# Substitutions in a minibinder against a Bacillales DUF1641 protein

The target is a DUF1641 domain-containing protein from Bacillales.

Target sequence: MSIVELINNINKKVEELDLVTARKLIEENIEPLKENRTKLKKNARELFEFITQAMDSGYKSPTKQELFIISAINSQATKFDLRGLKQTIKGNEHLLLNKVAREFLNSDAKVLLEGMGAITKE

Starting binder: MNLIERLYKIFENVAKKYGKPPEEEGRQGVHMLLYLGSYFDWDLSDEMKKEAAKDIAEFLKEN

In silico complex, binder last:
């Protein structure tokens, strides 16, 4: 994909509010976009700067599988399915140490996980 | 106000209206939009979800 096609695609995705696709394109092409940031439209450039700052701070994007696990945790917490919740956490404890992952936990999940000692209070 | 700040404001305003912590809910909403791209799977009533969806739809018209 040429830099011109890349920039046009990112601008289009931001206009459509498909921010997930725009974010992935930015993360995959960070260096050529740094060199061409002025060619991004206003909203796309603002997204690029936010993503760049997050990456510089050590912020890691969760994988699709990690997001699926978090969604399962949220559902189990809302249903008060403690056996399912304990089973889902088994083998995924390191995911709960990820700051990005914690942003996706709902309030039910945060309360139960804190009570189980699986995460710490902020 | 830039794009990210406007999105934060949308989620923060809904959170304030319903007595939820606006800073935390604002971060959660924006992160869901950036990383999930789907409708809100956060701890909101159906009424709060409808209001946030309406505000996002109005945001799309501005672009």

All structures and effects described here are predictions from a model, and real binding may differ.

## The chain ends and helix 2

The first mutant carries N63T at the binder's C-terminus, where the asparagine hydrogen-bonds to target N43. Its rank is about unchanged, so the starting binder remains the working design. Threonine only grazes N43, which suggests that this hydrogen bond is dispensable here.

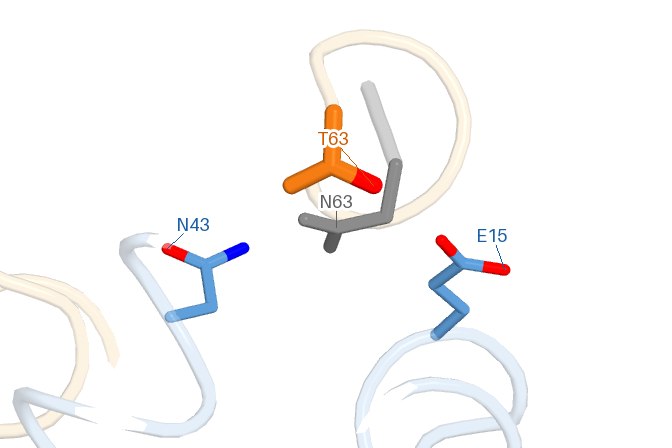
N63T beside target E15 and N43, with the old side chain gray, the new one orange and target residues blue. These views use one predicted model apiece and draw its polar contacts as dashes; the text goes by what most predictions agree on, which may be fewer bonds.

The next mutant combines L3R and L36Y. Binder L3, in helix 1, rests against target N43 and E46, with a backbone hydrogen bond to E46, while L36, in helix 2, meets target L67 and F104. The pair ranks worse, and the binder cannot be placed reliably. Either added charge or added bulk could spoil a leucine's fit.

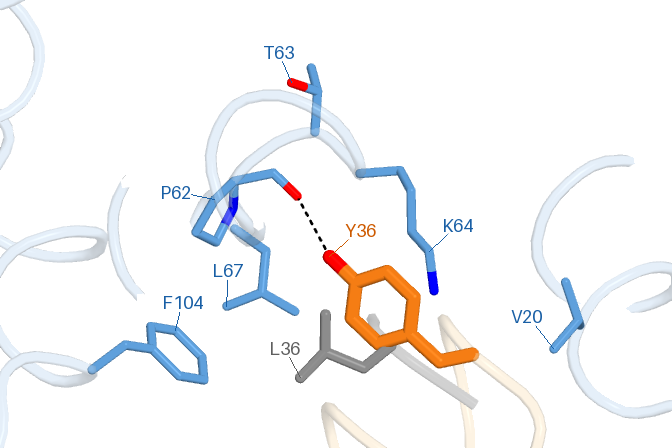
L36Y among target V20, P62, T63, K64, L67 and F104.

L7E and Y35M replace a leucine that skims target L19 and a tyrosine that lies against target R23, S61, P62 and F104. Predicted affinity falls. With no dependable structure of the complex, the new charge and the lost ring are both possible causes.

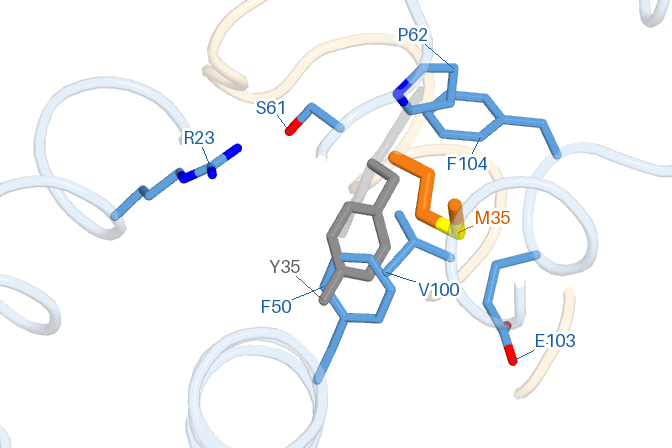
Y35M with target R23, F50, S61, P62, V100, E103 and F104.

Y35F removes only the hydroxyl from that same tyrosine. The calculation disfavors it and leaves the binding geometry uncertain. The hydroxyl therefore seems to matter, perhaps by suiting the polar surroundings of target R23 and S61, although the starting model shows no hydrogen bond from it.

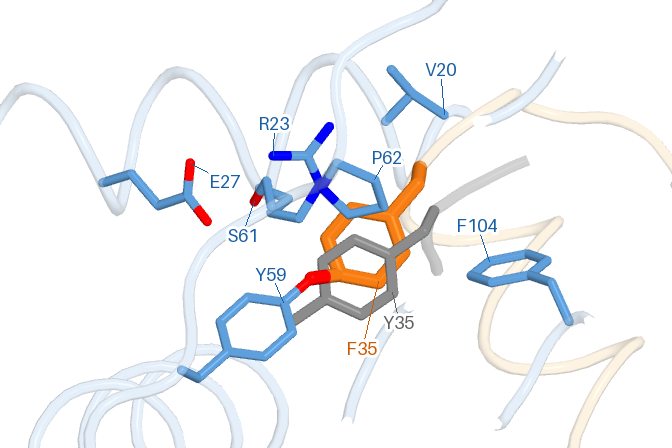
Y35F with target V20, R23, E27, Y59, S61, P62 and F104.

H31A shortens a helix 2 histidine that hydrogen-bonds to target Y59 and contacts Y59, E103 and F104. Computed binding holds about level, and the substitution is not kept. Alanine still reaches E103 and F104, so the interaction with Y59 apparently brings little net benefit.

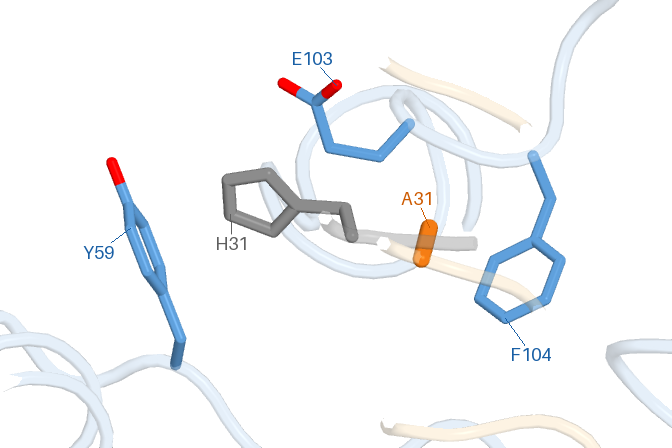
H31A facing target Y59, E103 and F104.

M32W and G37V enlarge a methionine lying on target F104 and a loop glycine that brushes target V20. This mutant is a poorer predicted binder, with no well-defined placement. Tryptophan may crowd the interface, or valine may resist a backbone shape that glycine allows.

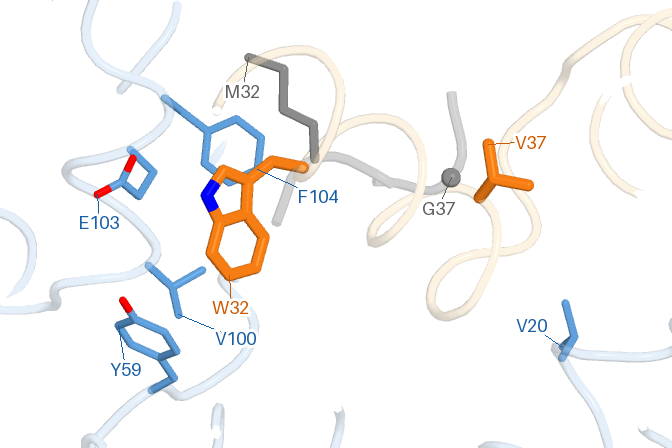
M32W and G37V near target V20, Y59, V100, E103 and F104.

L34M alters a leucine that sits against target L19 and F50 and makes a backbone hydrogen bond to target R23. The ranking hardly moves, and the working design keeps leucine. Methionine preserves these interactions and also reaches target L47, suggesting that a flexible nonpolar chain of similar size is an adequate stand-in.

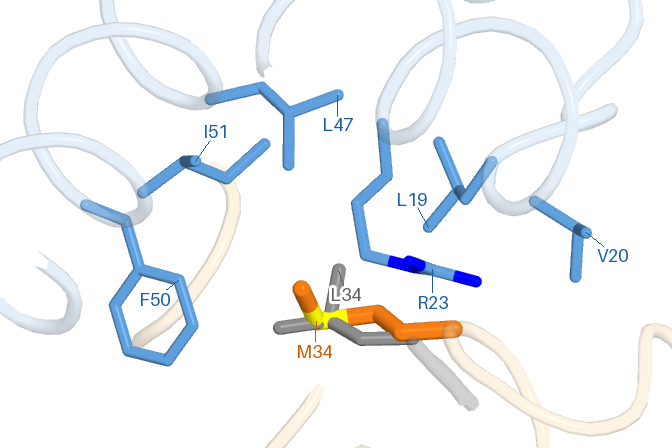
L34M among target L19, V20, R23, L47, F50 and I51.

N2G comes together with R27N. Binder N2 touches target E46, and binder R27 forms a salt bridge with target E103. Computed binding goes down, and the model settles on no trustworthy arrangement. Short, neutral asparagine cannot make that salt bridge, a plausible cost, though glycine at the N-terminal end may contribute.

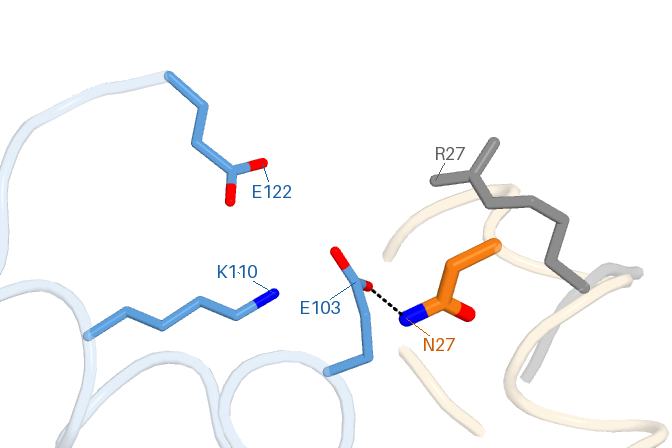
R27N with target E103, K110 and E122.

L7R changes only the helix 1 leucine in marginal contact with target L19. It ranks worse and yields no reliable complex. So slight a contact does not explain the result. Since both mutants with a charge here fare poorly, L7 may help hold the binder's own helices together.

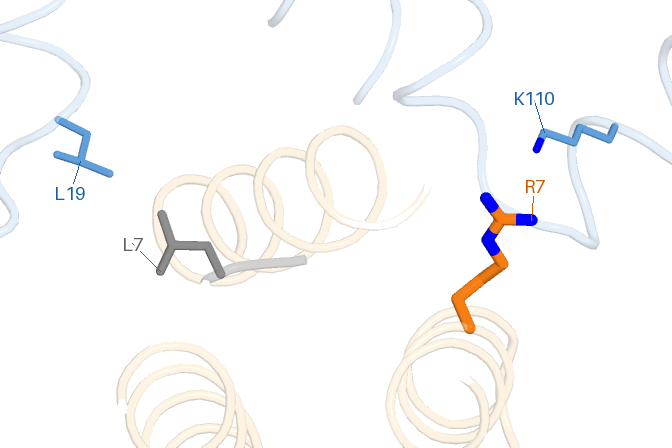
L7R laid onto the working design's pose, with target L19 and K110.

## Helices 2 and 3

H31T returns to the histidine that contacts target Y59, E103 and F104. Predicted affinity rises, and this mutant becomes the working design. Threonine gives up Y59, keeps E103 and F104, and adds target V100, while binder Y35 loses touch with target P62 and F104. A short, branched side chain may fill space beside V100 that neither histidine nor alanine uses.

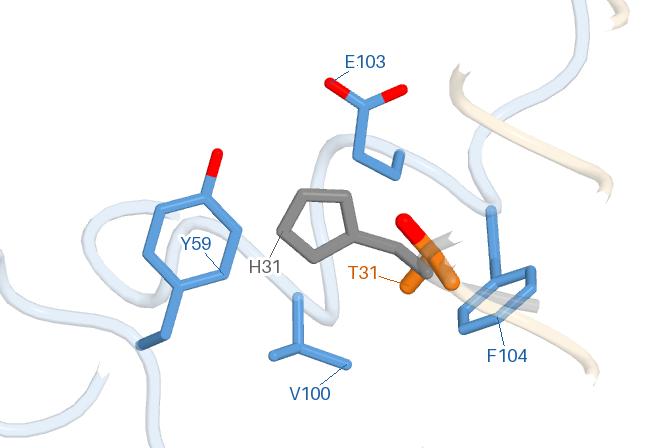
H31T with target Y59, V100, E103 and F104.

On this background, L34Y puts an aromatic ring in place of the leucine against target L19 and F50. The mutant ranks far worse, and its position on the target is unresolved. Given that methionine is tolerated, the site probably accepts a moderate, pliable side chain but lacks room for a rigid ring with a polar tip.

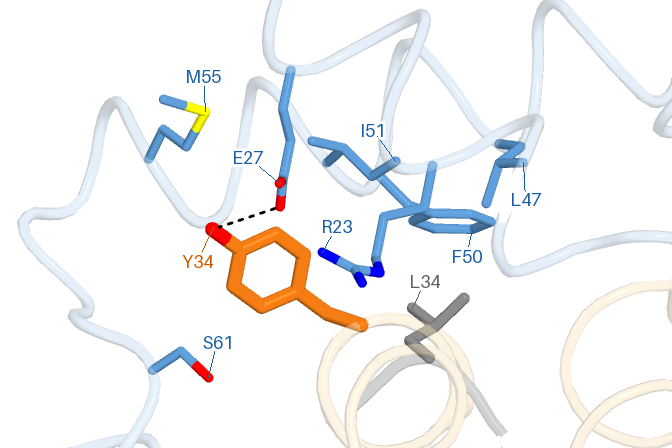
L34Y with target R23, E27, L47, F50, I51, M55 and S61.

L34W and Y35W change that leucine and its neighbor, which now lies against target R23, Y59, S61 and V100. Computed binding drops steeply, with no credible docked arrangement. Crowding at binder position 34 would agree with L34Y, but the share of each tryptophan is unknown.

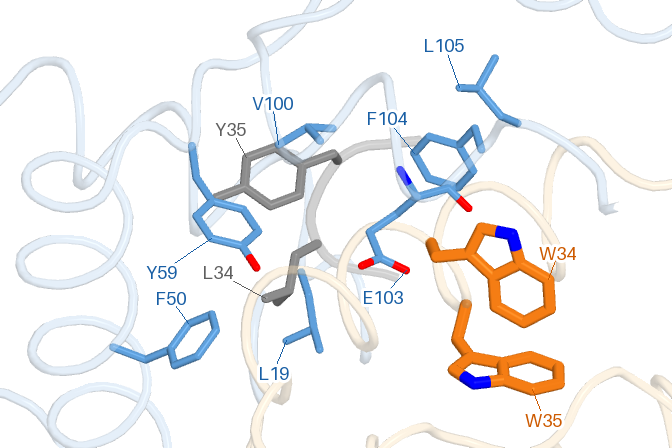
L34W and Y35W laid onto the working design's pose, with target L19, F50, Y59, V100, E103, F104 and L105.

F59L replaces a helix 3 phenylalanine that now only grazes target N43. The calculation favors it, and it joins H31T in the working design. L59 makes a backbone hydrogen bond to N43, binder A57 meets target L17, and binder N63 meets target K41, although binder R6 approaches the like-charged target K42. Leucine's side chain cannot hydrogen-bond, so its smaller size probably helps by letting helix 3 settle against the target.

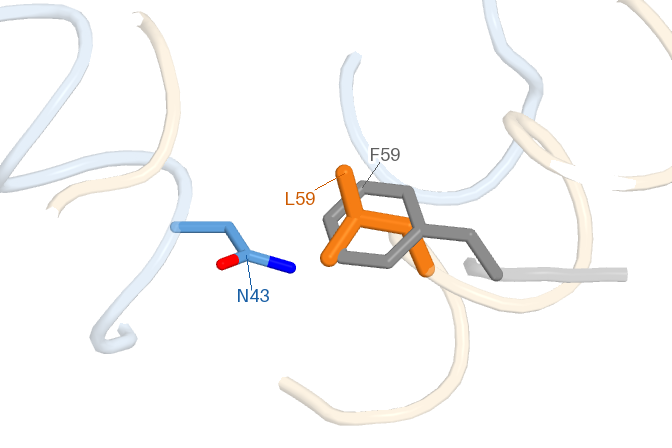
F59L beside target N43.

M32S and E62Y alter the methionine on target F104 and a helix 3 glutamate at the fringe of target N43. The result is a better predicted binder, and both substitutions are carried forward. Neither new residue makes much contact. Elsewhere, binder Q28 gains target F104, and binder N63 gains target E15 and a hydrogen bond to the backbone of target N11, while binder T31 loses target E103. The benefit may come from a small repositioning, and it cannot be assigned to either substitution alone.

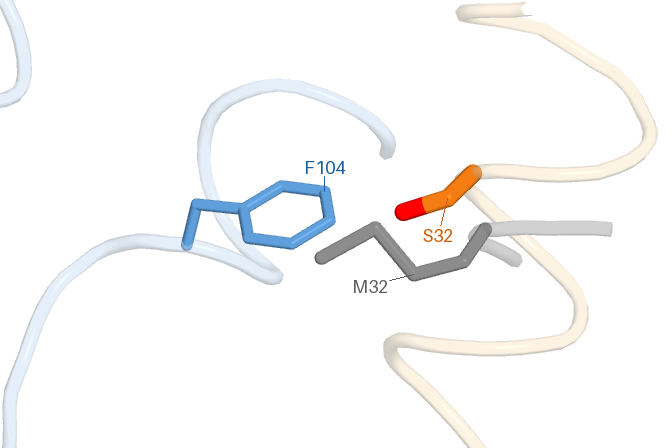
M32S beside target F104.

L33Q introduces an amide where leucine rests on target L19. Predicted affinity falls. Glutamine only skims target L19 and V20, binder I56 leaves target L17, and the hydrogen bond from binder L59 to target N43 disappears. A polar group likely suits this hydrophobic patch poorly, and a new salt bridge from binder R6 to target E46 does not make up the difference.

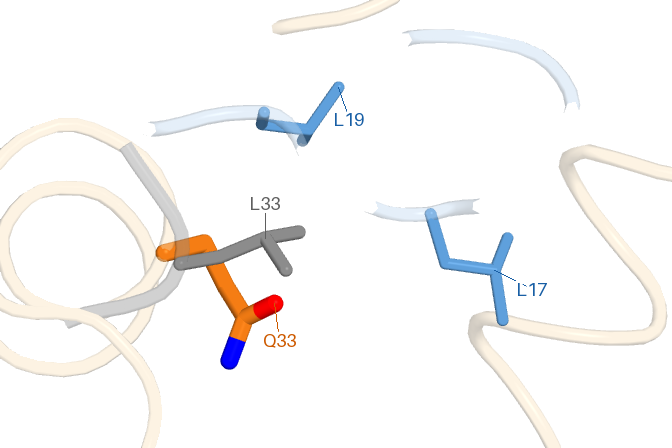
L33Q with target L17 and L19.

T31L and L59N change the threonine against target V100 and F104 and the leucine with a backbone hydrogen bond to target N43. This combination ranks worse. L31 trades V100 for target E103, N59 has no persistent contact, and binder Q28 loses its hold on target E103 and F104. Leucine may be too large at position 31, or asparagine too polar to seat helix 3.

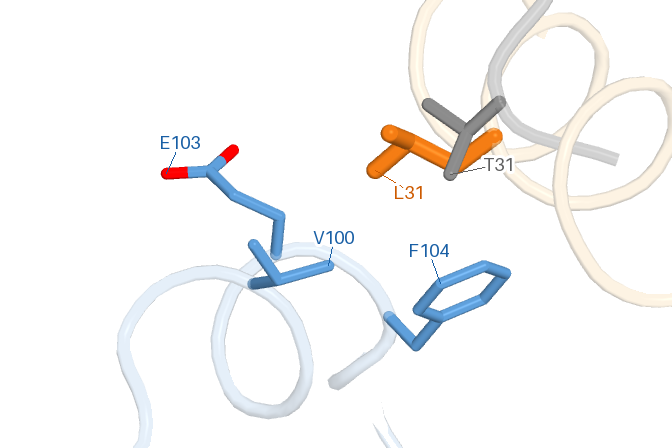
T31L with target V100, E103 and F104.

## The end of helix 2 and the start of helix 1

L36G removes a side chain that now nestles against target P62, L67 and F104. The calculation strongly disfavors it. Glycine retains just a glancing contact with target V20, while binder Q28 loses target E103 and binder T31 loses target V100. The leucine appears to anchor helix 2, and glycine's flexibility may also loosen the helix itself.

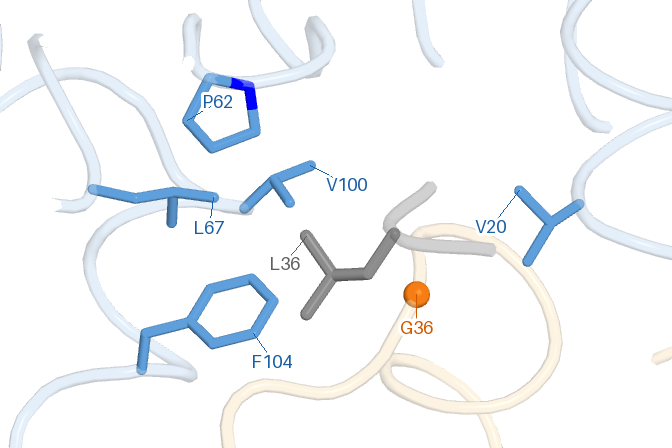
L36G with target V20, P62, L67, V100 and F104.

L3Y enlarges the leucine lying against target N43 and E46. It gives a far poorer predicted binder. Tyrosine keeps those contacts and the backbone hydrogen bond to E46, and even adds target V14. However, binder L36 loses target P62, binder Y39 loses target L67, and binder L59 loses its bond to target N43. The ring may gain its local contact by nudging the rest of the binder out of position.

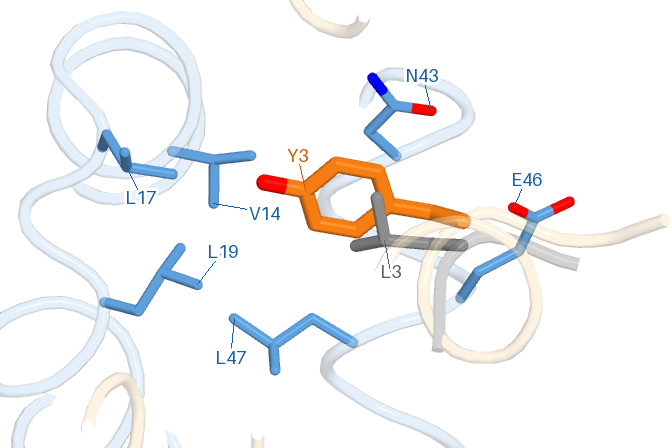
L3Y among target V14, L17, L19, N43, E46 and L47.

## The whole interface

The best design carries H31T, M32S, F59L and E62Y. It ranks far better than the starting binder, and its interface is predicted with confidence.

Final sequence: MNLIERLYKIFENVAKKYGKPPEEEGRQGVTSLLYLGSYFDWDLSDEMKKEAAKDIAELLKYN

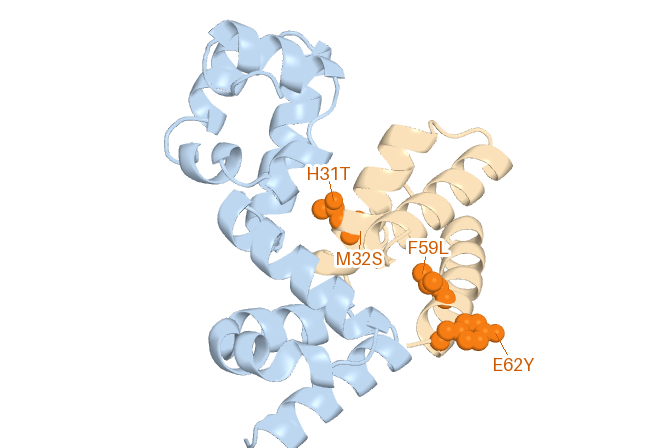
The final complex, with the target pale blue, the binder pale orange and side chains that differ from the start as orange spheres.

Against this target, the predictions favor medium-sized nonpolar side chains along binder helix 2: L33 on target L19, leucine or methionine at position 34 on target L19 and F50, and L36 on target P62, L67 and F104. Beside them, they prefer a compact threonine at binder position 31, against target V100 and F104, and a tyrosine with its hydroxyl at 35, near target R23 and S61. Binder R27 and Q28 supply polar contacts to target E103, though neither is tested alone.

On the other helices, the calculation favors leucine at binder positions 3, 7 and 59, with binder I56, A57 and L60 covering target L17. Serine at binder position 32 and tyrosine at 62 are supported only as a pair. The changes to avoid, according to the predictions, are large aromatic rings at binder positions 3 and 34, charge at 7, a polar amide at 33, and loss of the side chain at 36.